A tryptophan, with its broad aromatic ring, stands out on a β-strand near the start of the target, a bacterial acylphosphatase-like domain-containing protein. Around it lie neighbouring strands, a helix and loops from both ends of the chain. The binder is a 92-residue helical minibinder.

Target sequence: MLQWNIYEISSQTHKLHGVKCRGRIRKFANQSQINLLTENASDIENVVRFAVLVDQDPSEIIDFIRSLFNDVKVTKVETNILNPVLSKLKINKDDRYEI

Starting binder: SEEEKAIKRRLRRKIKKQVKKAKKLAKKVARMLRGRDDKKLKNQVSFAFALIKDAEQVVNENVSEDSLRFQLDMLKGSYKQLKKIKKKIKKQ

Co-folded model of the target and the binder:
């Protein structure tokens, strides 16, 4: 089974919601051939989550995010998740990380 | 509940159907890449096979509706990526 690590990004000075943050991250990941999931956190103000496979290094994604938002803070909040449920379009429930 | 069981049954049927489509296309794209030096494209096909394997395992398990929806969404996304790879190879 594929396993994922989940990260949260936040900023004190930049708005992360409503500015196409997730779309830009997803586009960069596609160009870089990194398997990635994203969401706007519904439970935390101005937080965006992304997930990458446990064997993938998130450094390129983090560097890209910091090129957009120079003060962004990145925290790994979950590890080795089997069925991460991330997506604003299909999955917008607070129980998304219950597997 | 009977409603939840009906929804899960419908999702399992959709997943099984999408697995068949994705397997067929993944095998075709894998053949088209055989002998080529396209590391990135080969890695994408390998990921598609891993997603298919996960979906086959999950569809037979007692899992949440959200887990089934996740698997179906990943399969559909992978299928679209495989179609893009196929078109890219044909242009070369």
């Amino acid at each position: 089974m594929l396993q994922w690590n989940i990260y949260e990004i936040s900023s004190q000075t930049h708005k992360l919601h409503g500015v196409k943050c997730r779309g830009r991250i997803r586009k960069f990941a596609n160009q870089s051939q990194i398997n990635l999931l994203t969401e706007n956190a519904s439970d935390i103000e101005n937080v965006v989550r992304f997930a990458v496979l446990v064997d993938q290094d998130p450094s390129e994604i983090i560097d890209f995010i910091r090129s957009l938002f120079n003060d962004v803070k990145v925290t790994k909040v979950e590890t080795n998740i089997l069925n991460p449920v991330l997506s604003k379009l299909k999955i917008n429930k607070d129980d998304r990380y219950e597997i | 509940s009977e409603e939840e069981k009906a929804i899960k049954r419908r999702l399992r049927r959709k997943i099984k159907k999408q697995v068949k489509k994705a397997k067929k296309l993944a095998k075709k794209v894998a053949r088209m890449l055989r002998g080529r030096d396209d590391k990135k494209l080969k890695n994408q096909v390998s990921f598609a096979f891993a997603l298919i394997k996960d979906a086959e395992q999950v569809v037979n398990e007692n899992v949440s509706e959200d887990s089934l929806r996740f698997q179906l969404d990943m399969l559909k996304g992978s299928y679209k990526q495989l179609k893009k790879i196929k078109k890219k190879i044909k242009k070369q």

Nothing here is measured: the structures are predictions, and each outcome comes from comparing modelled interfaces.

At the start, the binder's second helix places Phe47 against target Leu2, Trp4, Asn35 and Leu53, while Asp54 hydrogen-bonds to the backbone of target Leu2. From the third helix, Phe70 rests on target Leu37, Asn83 and Pro84. Mutations are always in the binder, and each variant is built on and compared with the baseline, the best design so far.

The first variant combines Asp54Asn with Phe70Trp, and it ranks better. Asn54 keeps the hydrogen bond to target Leu2 while shedding a charge. Trp70 still covers target Leu37 and Pro84 and trades Asn83 for Val85, so the larger ring may suit this mostly nonpolar patch. Nearby, binder Gln57 gains a hydrogen bond to the backbone of target Met1. Both mutations enter the baseline.

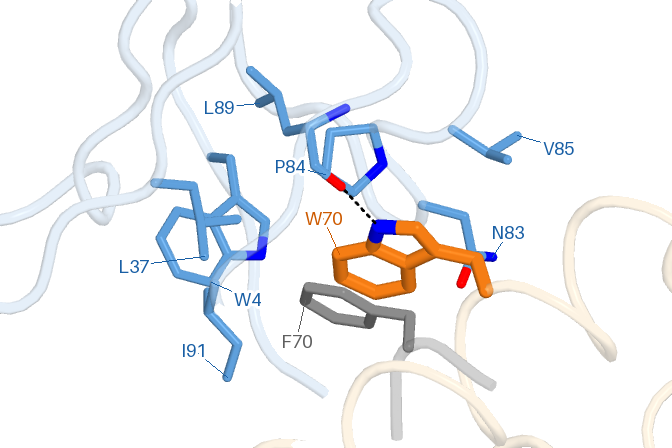
Phe70Trp near target Leu37, Pro84 and Val85, with the old side chain gray, the new one orange and target residues blue. Only one of the repeated predictions is pictured each time, with dashes for its possible hydrogen bonds; the text goes by what most predictions agree on, which may be fewer bonds.

With Gln57Ala and Trp70Asn, the modelled interaction gets weaker. Alanine cannot make the hydrogen bond to target Met1, and asparagine offers little surface for target Leu37, Pro84 and Val85. Either loss could matter, but the variant cannot be placed reliably, so its contacts are unknown.

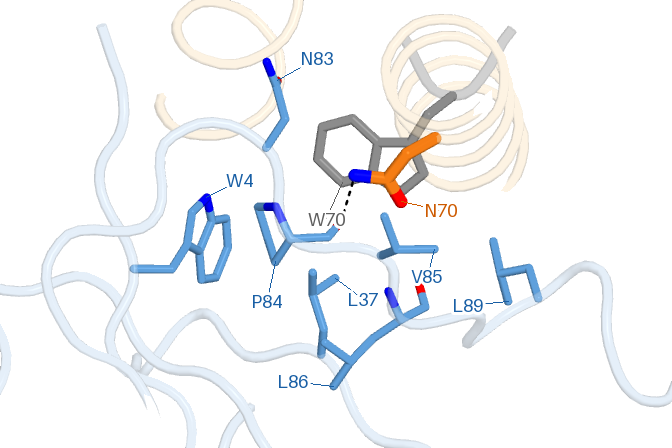
Trp70Asn near target Leu37, Pro84 and Val85.

Phe47Glu together with Glu61Gln is predicted to be severely damaging. In the baseline, Phe47 lies against target Trp4 and Asn35, and Glu61, in a binder loop, touches target Met1. The model finds no convincing arrangement for the variant. Putting a carboxylate where an aromatic ring meets Trp4 is the likelier culprit, since burying a charge is costly.

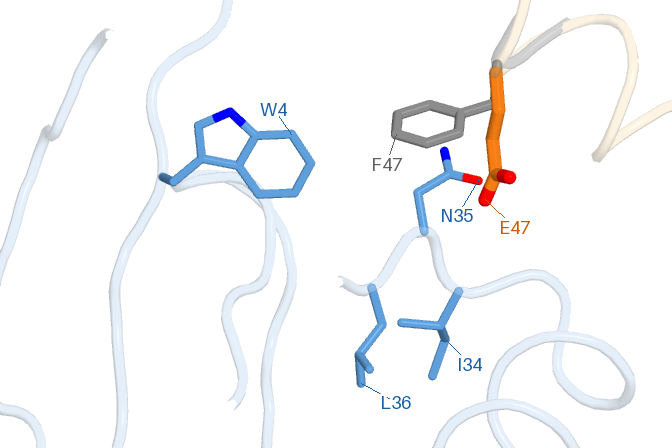
Phe47Glu, overlaid on the earlier pose, near target Trp4 and Asn35.

Pairing Asn54Ile with Gly77Ser ranks much worse. Isoleucine has no polar group to take over the hydrogen bond to the backbone of target Leu2, and serine adds bulk where glycine only grazed target Ile91. With the binder's placement uncertain, both explanations remain inferences.

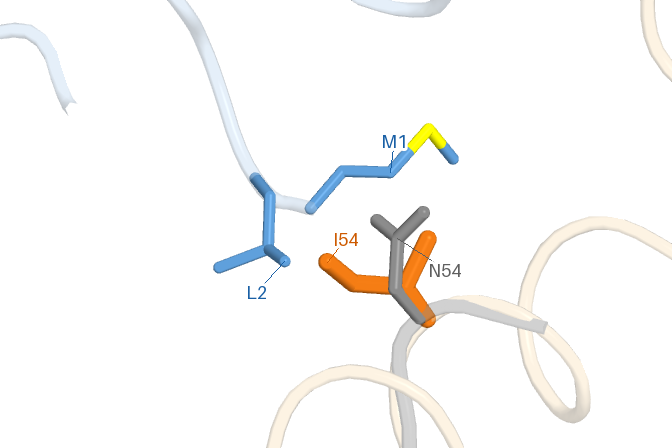
Asn54Ile, overlaid on the earlier pose, near target Met1 and Leu2.

Ser78Val and Gln81Leu, both on the third helix, are expected to help. Ser78 only brushed target Ile91, Gln81 had no lasting contact, and neither replacement holds on to the target. Binder Leu51 does gain contact with target Trp4, but the mutated positions offer no direct explanation. The pair is carried forward.

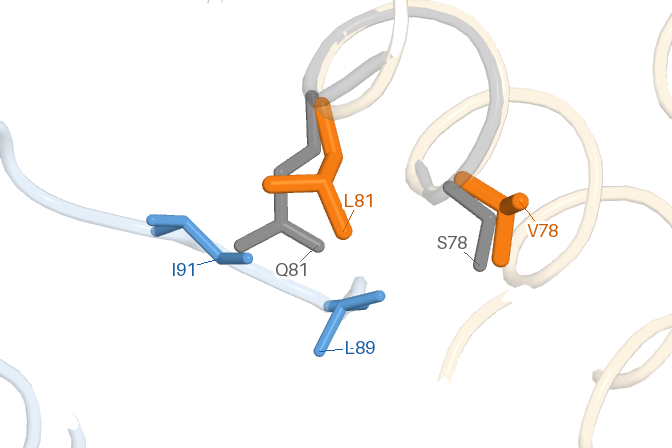
Ser78Val and Gln81Leu near target Leu89 and Ile91, with the old binder overlaid on the new pose.

When Lys40Met and Leu41Tyr are added, the modelled interaction gets stronger. Met40 leans on target Asn30 just as lysine did, and position 41 makes no consistent contact before or after. The contacts leave the gain unexplained, and both mutations join the baseline.

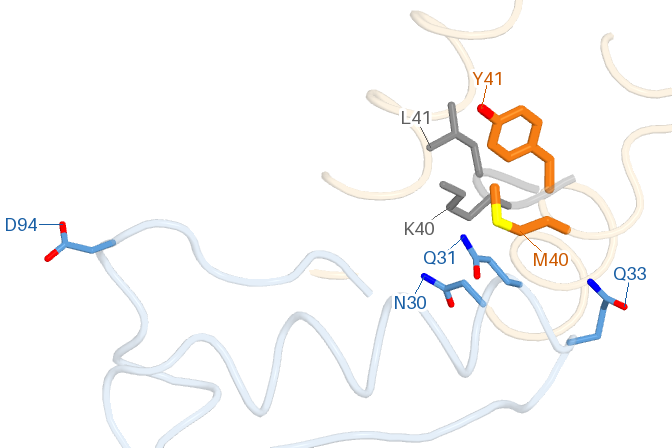
Lys40Met and Leu41Tyr near target Asn30, Gln31 and Gln33.

The combination of Val63Met and Gly77Tyr is expected to hurt badly. Position 63 still only skims target Asn83, and position 77 has no stable partner as either residue. Elsewhere, binder Gln57 and Glu61 both let go of target Met1. The added bulk may disturb how the helices sit, loosening a contact away from the mutations.

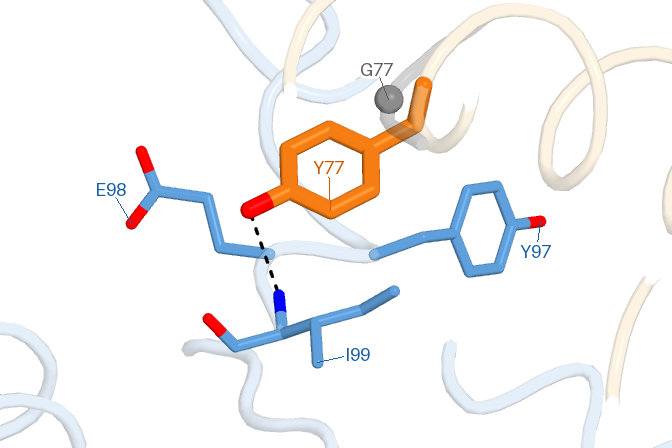
Gly77Tyr near target Tyr97, Glu98 and Ile99.

A variant carrying Leu51Met and Asn54Gln ranks far worse. Leu51 was resting on target Trp4 and Asn54 was bonded to the backbone of target Leu2, and now no dependable pose emerges. Both swaps preserve chemical character but lengthen the side chain, which suggests that exact reach matters at one or both positions.

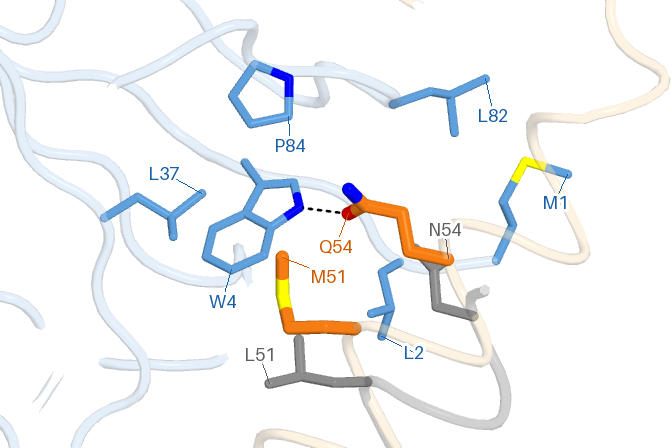
Leu51Met and Asn54Gln near target Met1, Leu2 and Trp4.

With Ser67Asp and Trp70Leu, the modelled interaction gets much weaker. In this baseline, Trp70 spans target Leu37, Pro84, Val85 and Leu86 and hydrogen-bonds to the Pro84 backbone. Leu70 merely brushes target Asn83, and the binder shifts. Asp67, where serine simply touched Asn83, now hydrogen-bonds to it, as does binder Gln71, but these bonds apparently cannot make up for the ring.

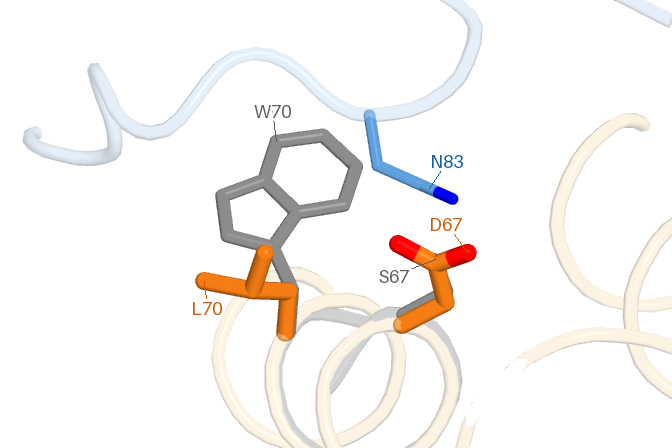
Ser67Asp and Trp70Leu near target Asn83, with the old binder overlaid on the new pose.

Val63Leu, Gln71Ser and Leu75Arg together are predicted to be very damaging. Position 63 stays at the fringe of target Asn83, Ser71 loses glutamine's faint contact with it, and position 75 remains off the interface. Binder Asn43 and Gln44 lose their hydrogen bonds to target Asn35 and Asn30, respectively, so the harm may be indirect.

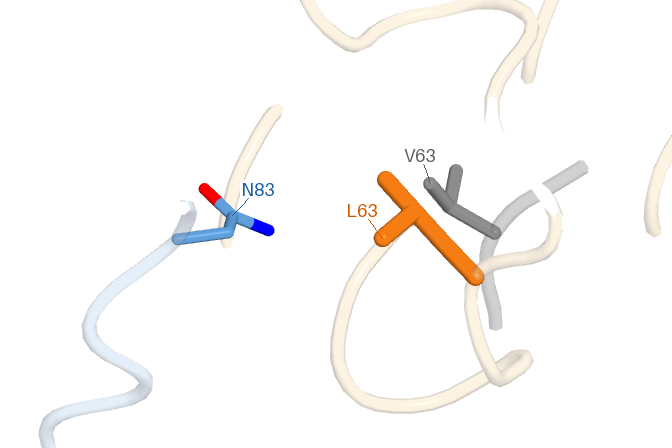
Val63Leu near target Asn83.

Trp70Tyr with Val78Met ranks far below the baseline. Tyrosine is aromatic, yet it only grazes target Leu37, Asn83, Pro84 and Val85, and the hydrogen bond to the Pro84 backbone disappears. Met78 reaches target Ile91, which valine did not, while binder Leu51 leaves target Trp4. Together with the asparagine and leucine variants, this suggests that position 70 benefits from tryptophan's fused rings and NH donor.

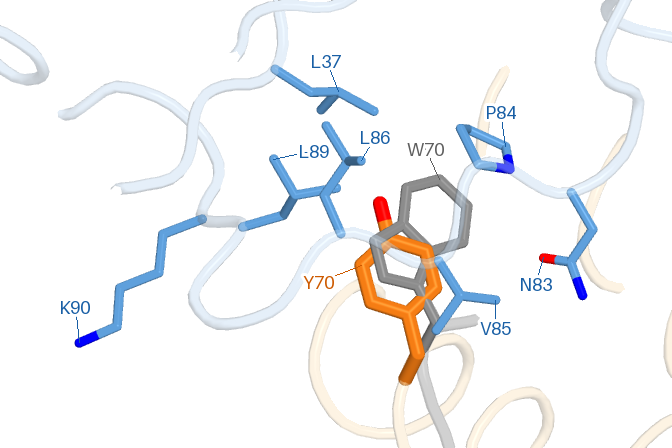
Trp70Tyr near target Leu37, Pro84, Val85 and Leu86.

Asn54Asp plus Val78Thr is predicted to be tolerated, with about the same rank, and the baseline stays. Asp54 keeps both the hydrogen bond and the packing with target Leu2, and Thr78, like valine, makes no sustained contact. Aspartate and asparagine share a length and shape that isoleucine and glutamine lack, so geometry seems to matter more than charge here.

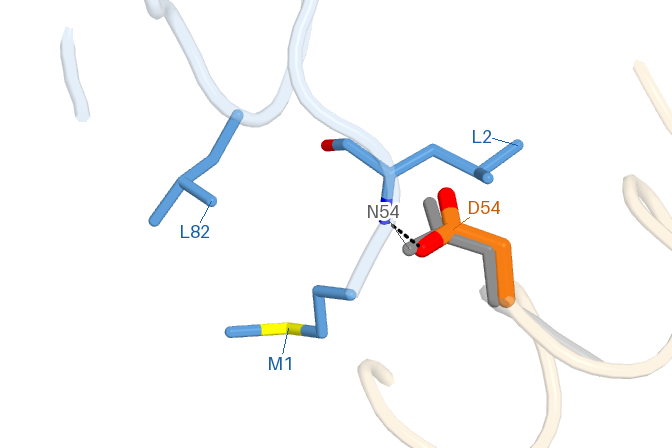
Asn54Asp near target Met1 and Leu2.

The trio Arg12Lys, Gln44Lys and Lys86Glu is expected to hurt. Gln44 was hydrogen-bonded to target Asn30, which Lys44 hardly reaches. Positions 12 and 86 have no regular contact with the target, so the lost bond is the most direct explanation, though effects on the binder's own helices are possible.

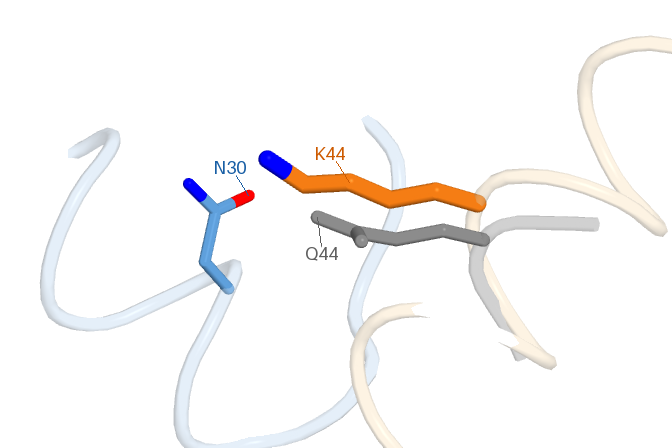
Gln44Lys near target Asn30.

Met40Arg, Ala50Arg and Leu81Lys are predicted to be advantageous as a group. Ala50 scarcely touched target Leu2, whereas Arg50 hydrogen-bonds to target Asn35 and forms a salt bridge with Asp55. Lys81 reaches target Glu98 and Ile99, which leucine did not, making a salt bridge with the glutamate. Arg40 extends from target Asn30 to Gln31 and Lys27, although it brings a like charge close to that lysine.

The binder shifts, and its Asn43 now hydrogen-bonds to target Asn30 instead of Asn35. Pairing with acidic target loops plausibly drives the gain, but no single mutation can be credited. All three are kept.

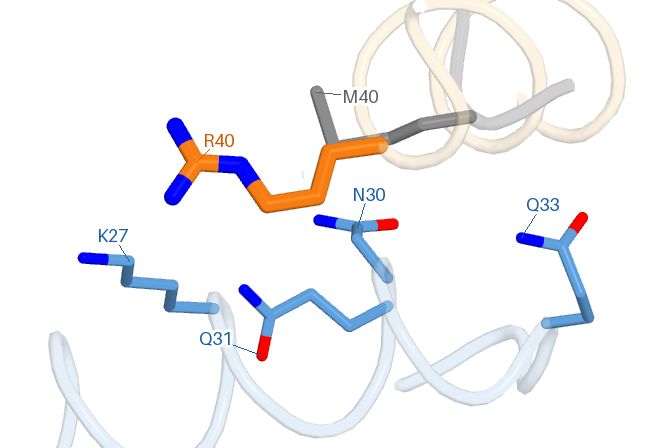
Met40Arg near target Lys27, Asn30 and Gln31.

Gln44Ser with Arg50Tyr makes the modelled interaction much weaker. Gln44 had come to lie on target Asn30 and Ile99, bonding to the Ile99 backbone, and the shorter serine only bonds to Asn30. Tyr50 settles against target Leu2 and Leu53 but gives up the links to Asn35 and Asp55. The new nonpolar contact seems a poor exchange for these polar ones.

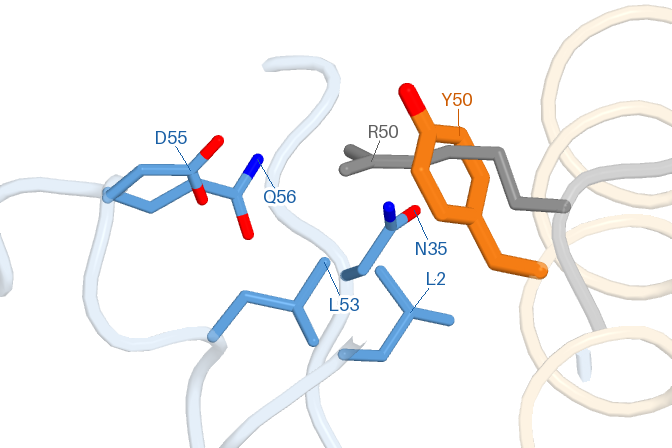
Arg50Tyr near target Leu2, Asn35, Leu53 and Asp55.

Introducing Asn43Tyr and Phe47Thr is expected to hurt greatly. Asn43 was hydrogen-bonded to target Asn30 and the Ile34 backbone, while Phe47 sat among target Trp4, Asn35, Leu36, Leu37 and Ile99. The variant has no trustworthy pose. Tyrosine may be too large for the first site and threonine too small for the second.

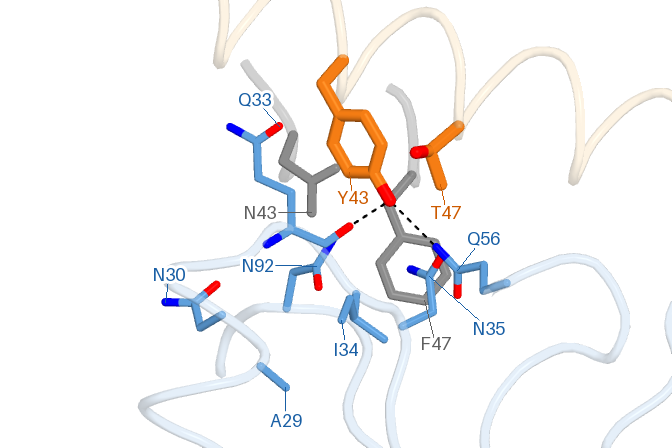
Asn43Tyr and Phe47Thr near target Asn30, Ile34 and Asn35.

The best design overall therefore carries Lys40Arg, Leu41Tyr, Ala50Arg, Asp54Asn, Phe70Trp, Ser78Val and Gln81Lys. It ranks far better than the start, and its interface is predicted with confidence.

Final binder: SEEEKAIKRRLRRKIKKQVKKAKKLAKKVARMLRGRDDKRYKNQVSFAFRLIKNAEQVVNENVSEDSLRWQLDMLKGVYKKLKKIKKKIKKQ

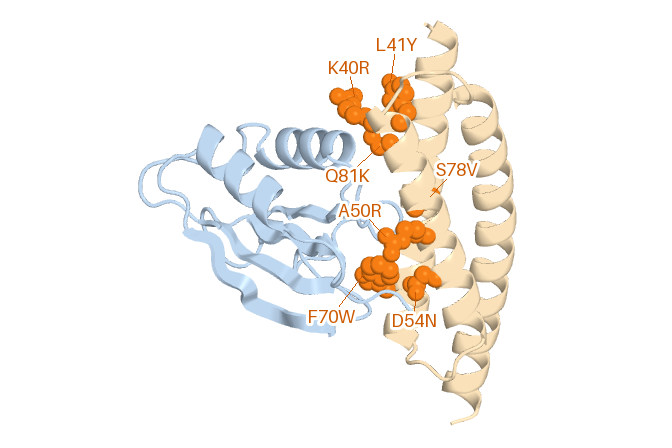
The final complex, with the target pale blue, the binder pale orange and side chains that differ from the start as orange spheres.

For this target, the predictions favor two aromatic anchors: phenylalanine at binder position 47 against target Trp4 and the Asn35 to Leu37 strand, and tryptophan at 70 beside target Pro84. Around them they favor polar side chains of the proper reach, with asparagine or aspartate at 54 for the target's Leu2 backbone, asparagine at 43 for its Asn30 and Ile34, and glutamine at 44 for its Ile99. Positive charges suit the acidic loops, where binder Arg50, Lys76, Lys80 and Lys81 pair with target Asp55, Asp94, Asp95 and Glu98, respectively.

The predictions argue against shrinking either anchor, changing the shape of residue 54, or adding bulk at binder Val63 or Gly77. Because the mutations always came in groups, each of these preferences is an inference.